# Fitting a minibinder to a Streptomyces PBS lyase

A phenylalanine stands out at this site on the target, a PBS lyase from Streptomyces, offering a broad, oily ring among many charged side chains. The binder is a 76-residue miniprotein.

Target sequence: MSWFDTLLDGLFGDDEGSEAQRAWREHEEAEHERHQARSELREAEERYAAAVSRLLATDPVPVLREALDTGRHSLRALNLLRQVGADHPDLVRALLPELYGCCLSIGKPGIFGREVVRTLSRTTDLHDDLAPLVAATLRDEDEVTDVFAMRGLVMTLDDIGDTRLMDQWRRAALASTDPDVREIVEEYPPDEAPTTPREPDAPQ

Starting binder: GYDLDDPEERKAYEAMKEAGMSRGMIQAAFEFSASLNGEDDDDDDDEEDEEKLMPNLPIFLKYLPRILARYKAAKA

Computed backbone of the complex, before any changes:
């Protein structure tokens, strides 16, 4: 009887001691799991970086173009370009038509697309690349009556600071048959003060 | 985003495209619908990306009735 009571105490112990021992074991298990998760994350990050390096060592333009153009995996392509675009301006420039298409929205593809384009614009004059794309958008009746496309476009042009394309956008928005598109113009007024010349203008 | 490998999302995408919605309008509808339904993705790695989306939510809500009207017409 006493021997059996001793065995039960050994199995179930002091409640406060047993709670502390149980809590300590849970802490040890949690710490082990946390360490293992950090190790697995580090390994996954290394695999990801290696995969990016392999992709960039190829010609990634066709694969990224397809991802951006079809909407399938477009956010993954945009996230890659957000990560590496500053170091690969020629890659970003080659994808400008598809990135421009992403920019014609106010959702994540538009936000991320404009971020990528804005980064490129810091080192590259994009006017000649964008002008034909903008002109095509502004003559497309479905686009000039699409409030989200027109907002996405004006946000893009405002980000890069292209006043000539902004003036084209403004004229097209004012002529739109959609009153909501015309209303956007009030948020993007032209500069009223004379611009300070940066250099003498050549004939345009 | 949206995933065209998902049959329901592909069906919705094609219906909106047939209704004449632009790619940008379709993308906005998919992106903002989760926020409008109160779906919670607090376990997701893209919390920073959702914060970048929220400033545009008022713009989307302003035009939401037009989106819904086009979508309803396409599903009819």
């Amino acid at each position: 009887m006493s021997w059996f009571d001793t065995l039960l105490d050994g199995l179930f112990g002091d409640d406060e001691g047993s709670e502390a021992q149980r809590a300590w074991r849970e802490h040890e298990e949690a710490e082990h799991e946390r360490h293992q998760a950090r190790s697995e994350l580090r390994e996954a990050e290394e695999r990801y970086a290696a995969a990016v390096s392999r992709l960039l060592a190829t010609d990634p333009v066709p694969v990224l173009r397809e991802a951006l153009d079809t909407g399938r995996h477009s956010l993954r392509a945009l996230n890659l370009l957000r990560q590496v675009g500053a170091d690969h301006p020629d890659l970003v420039r080659a994808l400008l038509p598809e990135l421009y298409g992403c920019c014609l929205s106010i959702g994540k593809p538009g936000i991320f697309g404009r971020e990528v384009v804005r980064t490129l614009s810091r080192t590259t004059d994009l006017h000649d690349d964008l002008a034909p794309l903008v002109a095509a958008t502004l003559r497309d009746e479905d686009e000039v009556t699409d409030v989200f496309a027109m907002r996405g476009l004006v946000m893009t042009l405002d980000d890069i600071g292209d006043t000539r394309l902004m003036d084209q956008w403004r004229r097209a928005a004012l002529a739109s048959t959609d009153p909501d598109v015309r209303e956007i113009v009030e948020e993007y007024p032209p500069d009223e003060a004379p611009t300070t010349p940066r250099e003498p203008d050549a004939p345009q | 985003g949206y995933d065209l490998d998902d049959p329901e999302e592909r069906k919705a995408y094609e219906a909106m495209k047939e209704a004449g919605m632009s790619r940008g309008m379709i993308q906005a509808a998919f992106e903002f619908s989760a926020s409008l339904n109160g779906e919670d993705d607090d376990d997701d790695d893209d919390e920073e990306d959702e914060e970048k989306l929220m400033p545009n939510l008022p713009i989307f809500l302003k035009y939401l009735p037009r989106i819904l009207a086009r979508y309803k017409a396409a599903k009819a």

All structures and binding outcomes here come from a structure prediction model, and none has been measured in the laboratory.

That phenylalanine is the target's F148. Every swap is made in the binder, and each mutant is compared with the reference, the best design so far, beginning with the starting binder.

## Y63V and R66K

Problem: What happens when helix 3 takes Y63V and R66K?

Solution: The mutant is predicted to bind worse, and the model cannot place it reliably. In the reference, Y63 lies against target V147, F148 and D180 and hydrogen-bonds to target R151, while R66 forms salt bridges with target D178 and D180. Valine lacks tyrosine's reach and hydroxyl, and lysine lacks arginine's forked tip, so either swap could be responsible. Both are dropped.

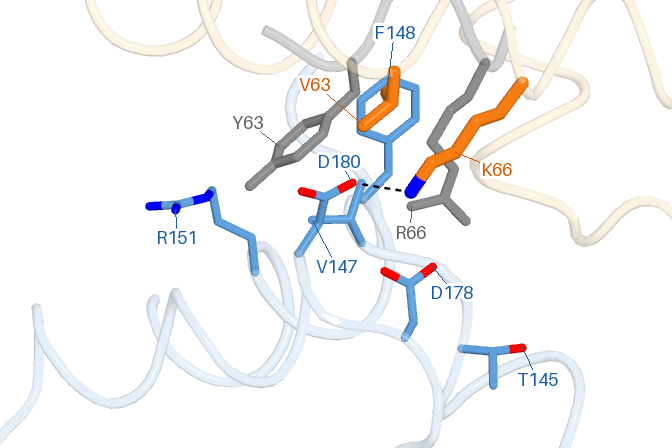
Y63V and R66K near target V147, F148, R151, D178 and D180, with old side chains gray, new ones orange and target residues blue. Here and below, any dashes link polar atoms that lie close in one sampled model; the text counts only contacts that most of the models share.

## M25G

Problem: How does M25G, which removes a side chain from helix 2, affect binding?

Solution: Predicted binding is about the same, so the reference stays. M25 rests on target F148, whereas glycine only grazes target L104 and F148. The methionine's contact appears dispensable.

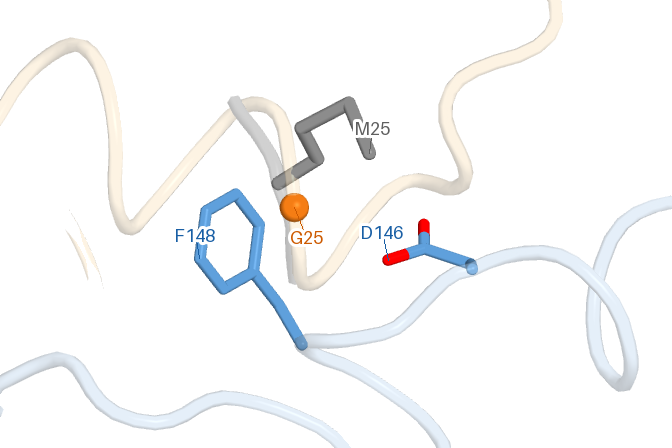
M25G beside target D146 and F148.

## D5E and R66G

Problem: What follows from D5E in an early loop and R66G in helix 3?

Solution: The pair is predicted to weaken binding and is discarded. D5 forms a salt bridge with target R72, and R66 pairs with target D178 and D180. The mutant's placement is uncertain. Glutamate preserves a charge while glycine erases one, making R66G the likelier cause, though it is not tested alone.

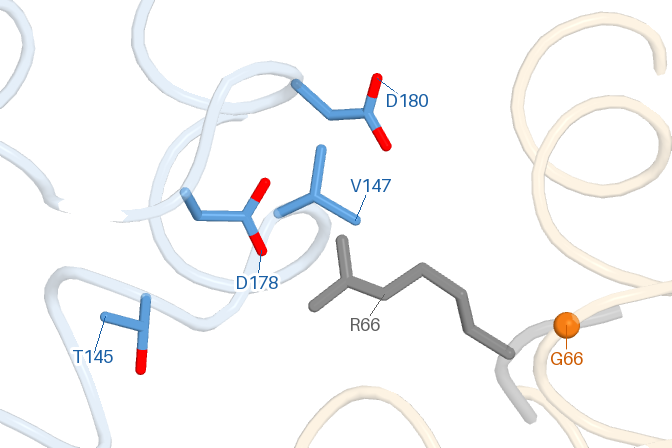
R66G near target D178 and D180.

## E31R and I59T

Problem: How does the binder fare with E31R in helix 2 and I59T in helix 3?

Solution: It is less likely to bind, by the model, and neither swap is kept. E31 sits against target G107 and K108, and I59 against target I106 and R151. No dependable complex emerges for the mutant. Arginine might repel the target's lysine, or the smaller, polar threonine might cover the target's isoleucine poorly.

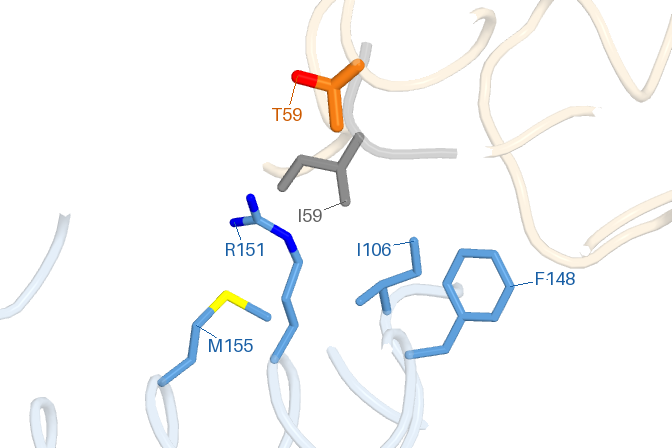
I59T among target I106, F148, R151 and M155.

## Q27W and Y63Q

Problem: What do Q27W in helix 2 and Y63Q in helix 3 do together?

Solution: They leave predicted binding roughly level, and the reference stands. W27 keeps the glutamine's contact with target P109 and adds target G71. Q63 still meets target V147 and F148, but hydrogen-bonds to target D180 instead of R151. A ring at position 63 seems replaceable, although one swap could be offsetting the other.

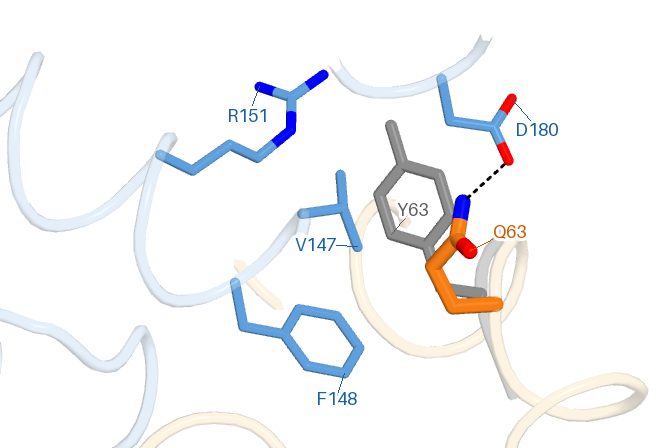
Y63Q with target V147, F148, R151 and D180.

## E31Q

Problem: Does it matter if E31Q removes a charge from helix 2?

Solution: The mutant is expected to bind about as well, and is not adopted. E31 touches target G107 and K108, while Q31 retains only the lysine contact. A negative charge here seems unnecessary in this design.

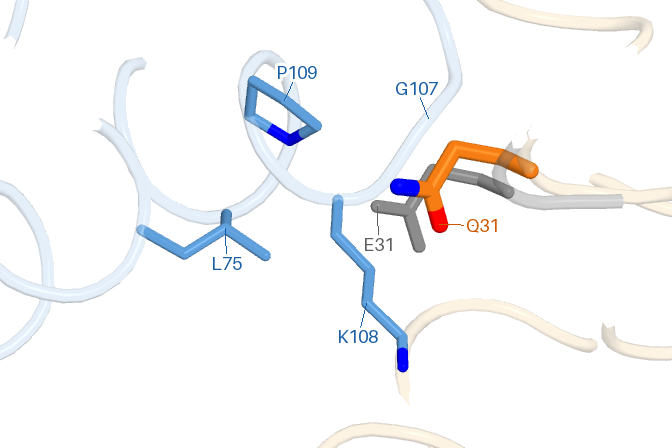
E31Q beside target G107, K108 and P109.

## G24Y and L53N

Problem: What is the effect of G24Y in helix 2 with L53N in helix 3?

Solution: Predicted binding hardly moves, so the reference is unchanged. Where G24 just brushes target L104, tyrosine lies against target L104, E143, D146 and A149, hydrogen-bonding to the glutamate. Meanwhile, N53 keeps the leucine's contact with target K108 but loses target G107 and I111, and binder D49 lets go of target R82 and F112. Gains and losses may cancel.

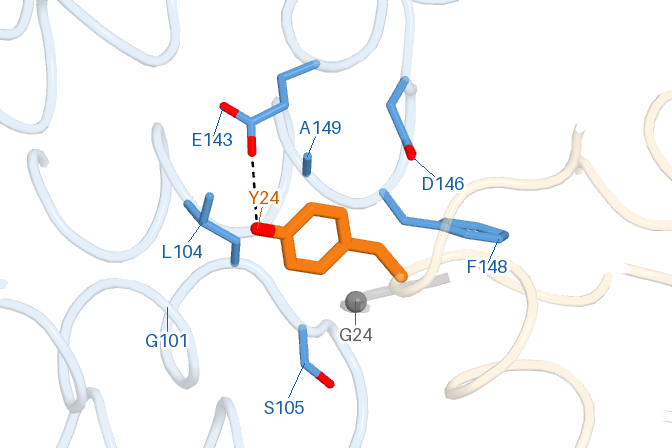
G24Y near target L104, E143, D146 and A149.

## Q27H and I59R

Problem: Where do Q27H in helix 2 and I59R in helix 3 lead?

Solution: This mutant is predicted to bind more weakly and is set aside. Q27 touches target P109, and I59 touches target I106 and R151, but the new contacts are too uncertain to read. Arginine could crowd that spot and repel the target's R151. Together with the I59T mutant, this suggests a hydrophobic preference at position 59, though both carry another swap.

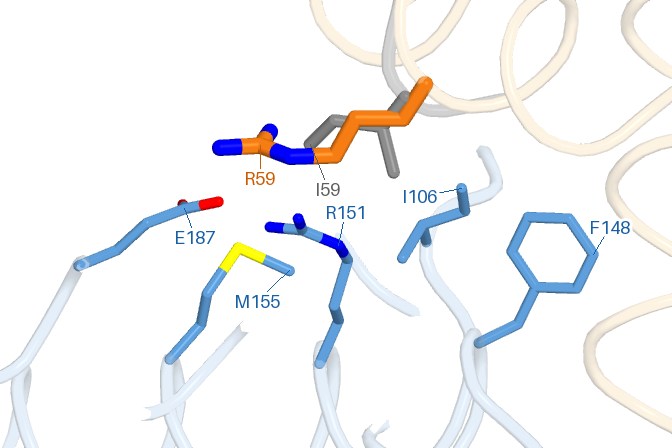
I59R among target I106, F148, R151 and M155.

## Q27D and K62A

Problem: How does binding respond to Q27D in helix 2 and K62A in helix 3?

Solution: A weaker binder is expected, so both swaps are dropped. K62 lies near the like charge of target R151 but also forms a salt bridge with target E183, which alanine cannot do. Aspartate brings a charge to where Q27 meets the nonpolar target P109. Without a trustworthy structure for the mutant, either explanation remains possible.

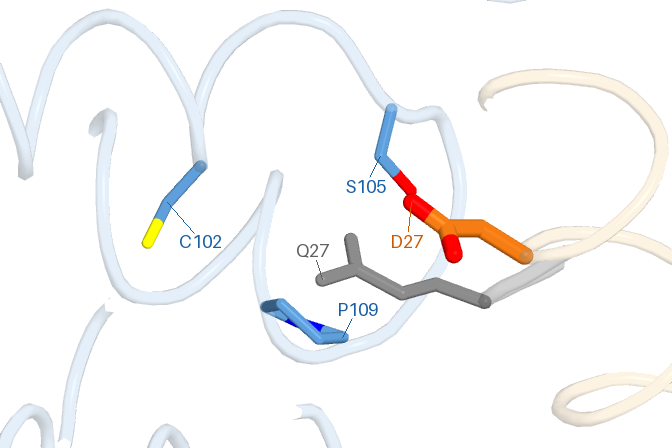
Q27D near target C102, S105 and P109.

## D41E and P55R

Problem: What comes of D41E in the acidic loop and P55R in helix 3?

Solution: The mutant is predicted to bind more tightly and becomes the reference. Neither position holds steady contact with the target, before or after. Elsewhere, binder E31 gains a hydrogen bond to the backbone of target G107 and binder K52 meets target I111, while binder E50 stops resting against target K108. Removing proline may steady the helix, but that swap is not isolated.

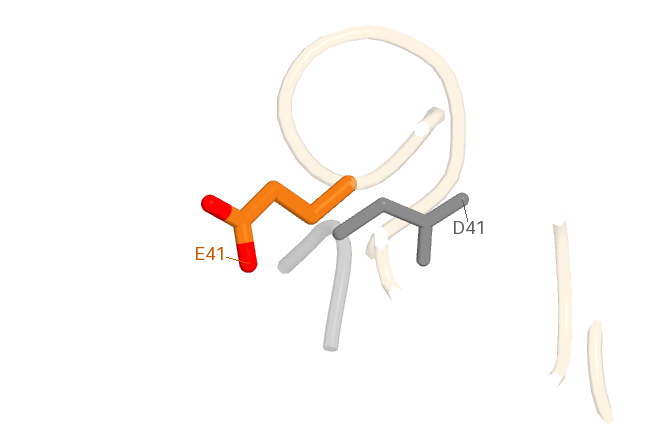
D41E, with the old binder laid onto the new pose and no target residue close enough to draw.

## E31Q and Y63D

Problem: What happens when E31Q in helix 2 accompanies Y63D in helix 3?

Solution: The mutant is predicted to bind far worse and is discarded. In the reference, E31 hydrogen-bonds to target S105 and G107, and Y63 lies across target V147, F148, R151 and D180. The model finds no convincing arrangement for the mutant. Short, charged aspartate probably covers this patch poorly and may repel target D180. E31Q makes little difference in the starting binder, but could matter more here.

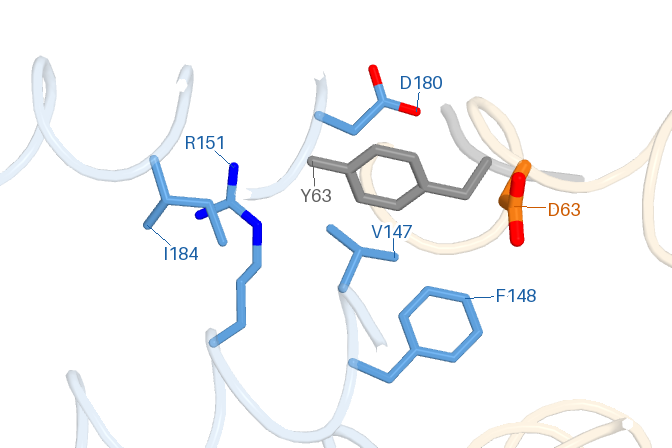
Y63D with target V147, F148, R151 and D180.

## L57F and P58Q

Problem: What do the adjacent helix 3 swaps L57F and P58Q bring?

Solution: They are predicted to strengthen binding, and both join the reference. Neither the old nor the new residues touch the target consistently. In the binder's acidic loop, D42 gains a hydrogen bond to target N79 and D45 a salt bridge with target K108. Binder A28 loses target F148, and binder E31 loses target G107. The benefit may be indirect, through a more regular helix or altered internal packing.

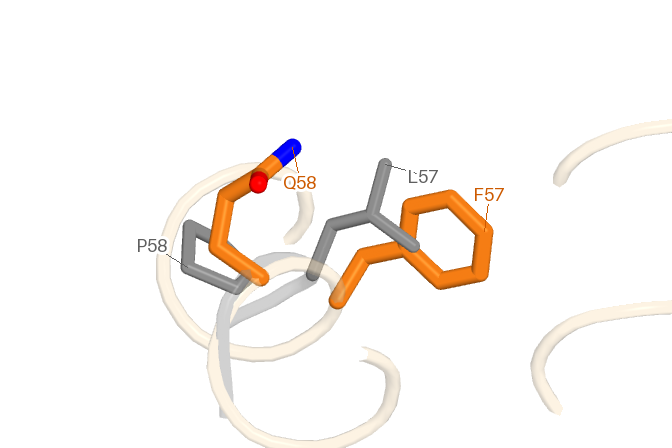
L57F and P58Q, with no target residue near enough to show.

## K62Y and R66Y

Problem: How does helix 3 respond to K62Y and R66Y?

Solution: By the model, this mutant is far less likely to bind, and the reference holds. K62 pairs with target E183, and R66 with target D180 and E183. The mutant cannot be positioned with confidence, but uncharged tyrosines cannot replace those salt bridges, which plausibly explains the loss.

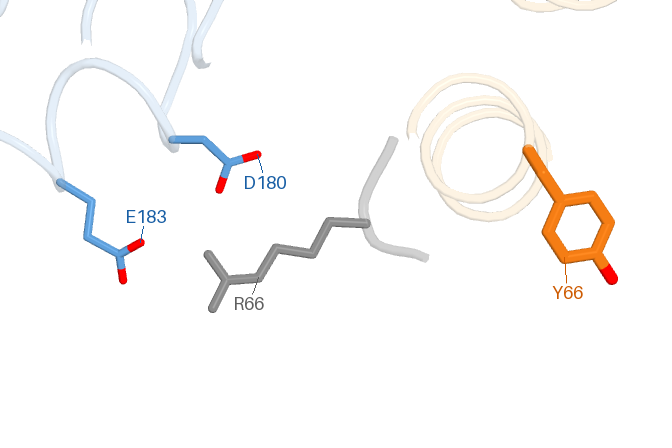
R66Y near target D180 and E183, with the mutant laid onto the earlier design's pose.

## D45S and Y63E

Problem: What results from D45S in the acidic loop and Y63E in helix 3?

Solution: Binding is predicted to stay about the same, and the pair is not kept. S45 replaces a salt bridge to target K108 with a hydrogen bond, while binder E50 gains a salt bridge to that lysine. E63 loses target V147 and R151 but still touches target F148 and the like-charged D180. Glutamate and glutamine may reach the target's ring better than the shorter valine and aspartate, though partner swaps cloud the comparison.

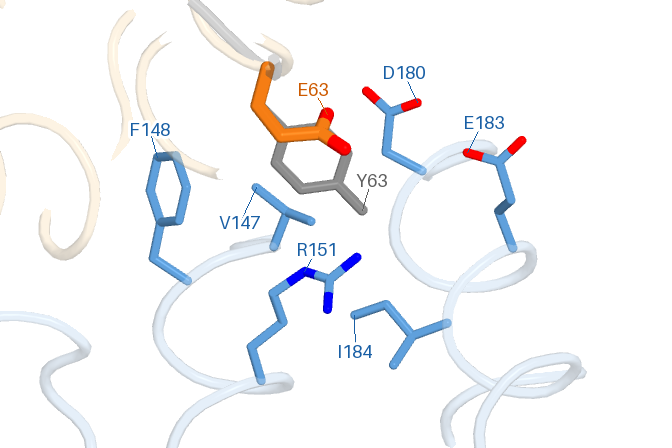
Y63E among target V147, F148, R151 and D180.

## M25G in the current reference

Problem: What does M25G do in helix 2 now that the binder carries other swaps?

Solution: This time it is predicted to bind better, and the mutant becomes the reference. Methionine's contact with target F148 gives way to a glancing approach to target D146 and F148. The contacts do not explain the gain, but the effect of this swap evidently depends on the surrounding sequence.

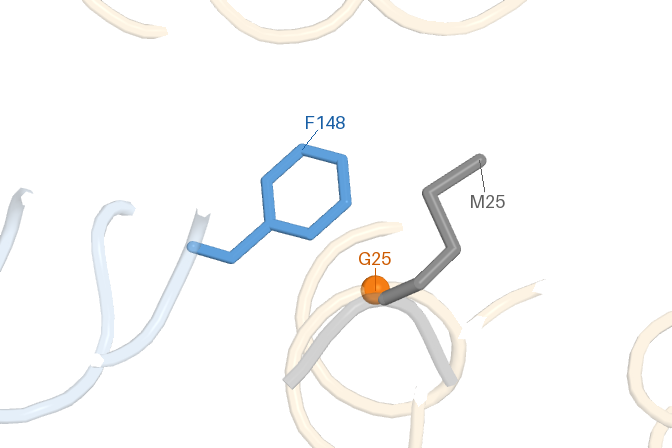
M25G beside target F148.

## A19I and D45S

Problem: How does the binder fare with A19I in helix 1 and D45S in the acidic loop?

Solution: It is expected to be a stronger binder, and both swaps are kept. Position 19 has no lasting target contact as either residue. S45 gives up the salt bridge with target K108 and only skims the surface, but binder E50 pairs with that lysine instead. Binder D44 also meets target N79 and hydrogen-bonds to target Q83. The loop may settle more favorably, though neither swap can be credited alone.

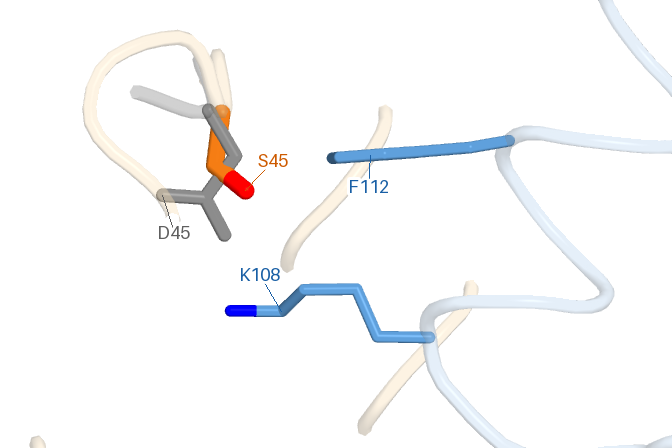
D45S near target K108 and F112.

## A19I, M25G, D41E, D45S, P55R, L57F and P58Q together

The best design overall carries these swaps. It is predicted to bind far more tightly than the starting binder, and the model is confident about its interface.

Final binder: GYDLDDPEERKAYEAMKEIGMSRGGIQAAFEFSASLNGEDEDDDSDEEDEEKLMRNFQIFLKYLPRILARYKAAKA

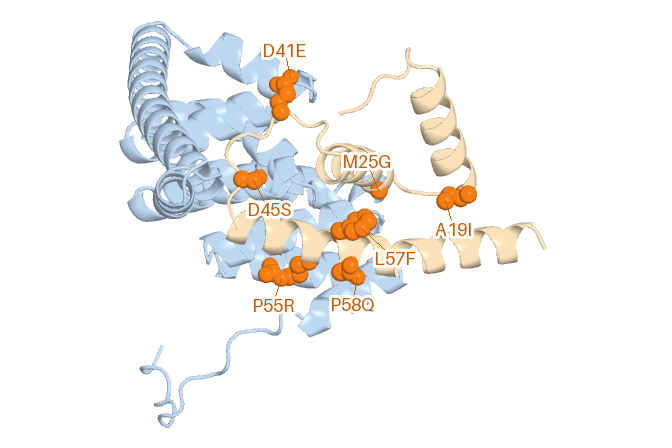
The final complex, with the target pale blue, the binder pale orange and side chains that differ from the start as orange spheres.

## What this target wants

The predictions favor nonpolar cover for target F148 and I106. Binder F60, Y63 and I67 meet the ring, while binder A28, F32 and N56 meet the isoleucine, with N56 also hydrogen-bonding to its backbone. Binder position 63 appears to need reach, with tyrosine retained and glutamine or glutamate tolerated in paired swaps. Position 59 seems to prefer a hydrophobic side chain.

Around that patch, they favor complementary charges. Binder R66 pairs with target D180 and E183, while binder D40, D42 and E50 pair with target K108. Away from direct contact, they favor designs without the helix 3 prolines, and binder position 25 needs no side chain.

The predictions argue against short side chains at binder position 63, polar or charged ones at 59, and replacing K62 or R66. These cautions all come from paired swaps, so each remains an inference.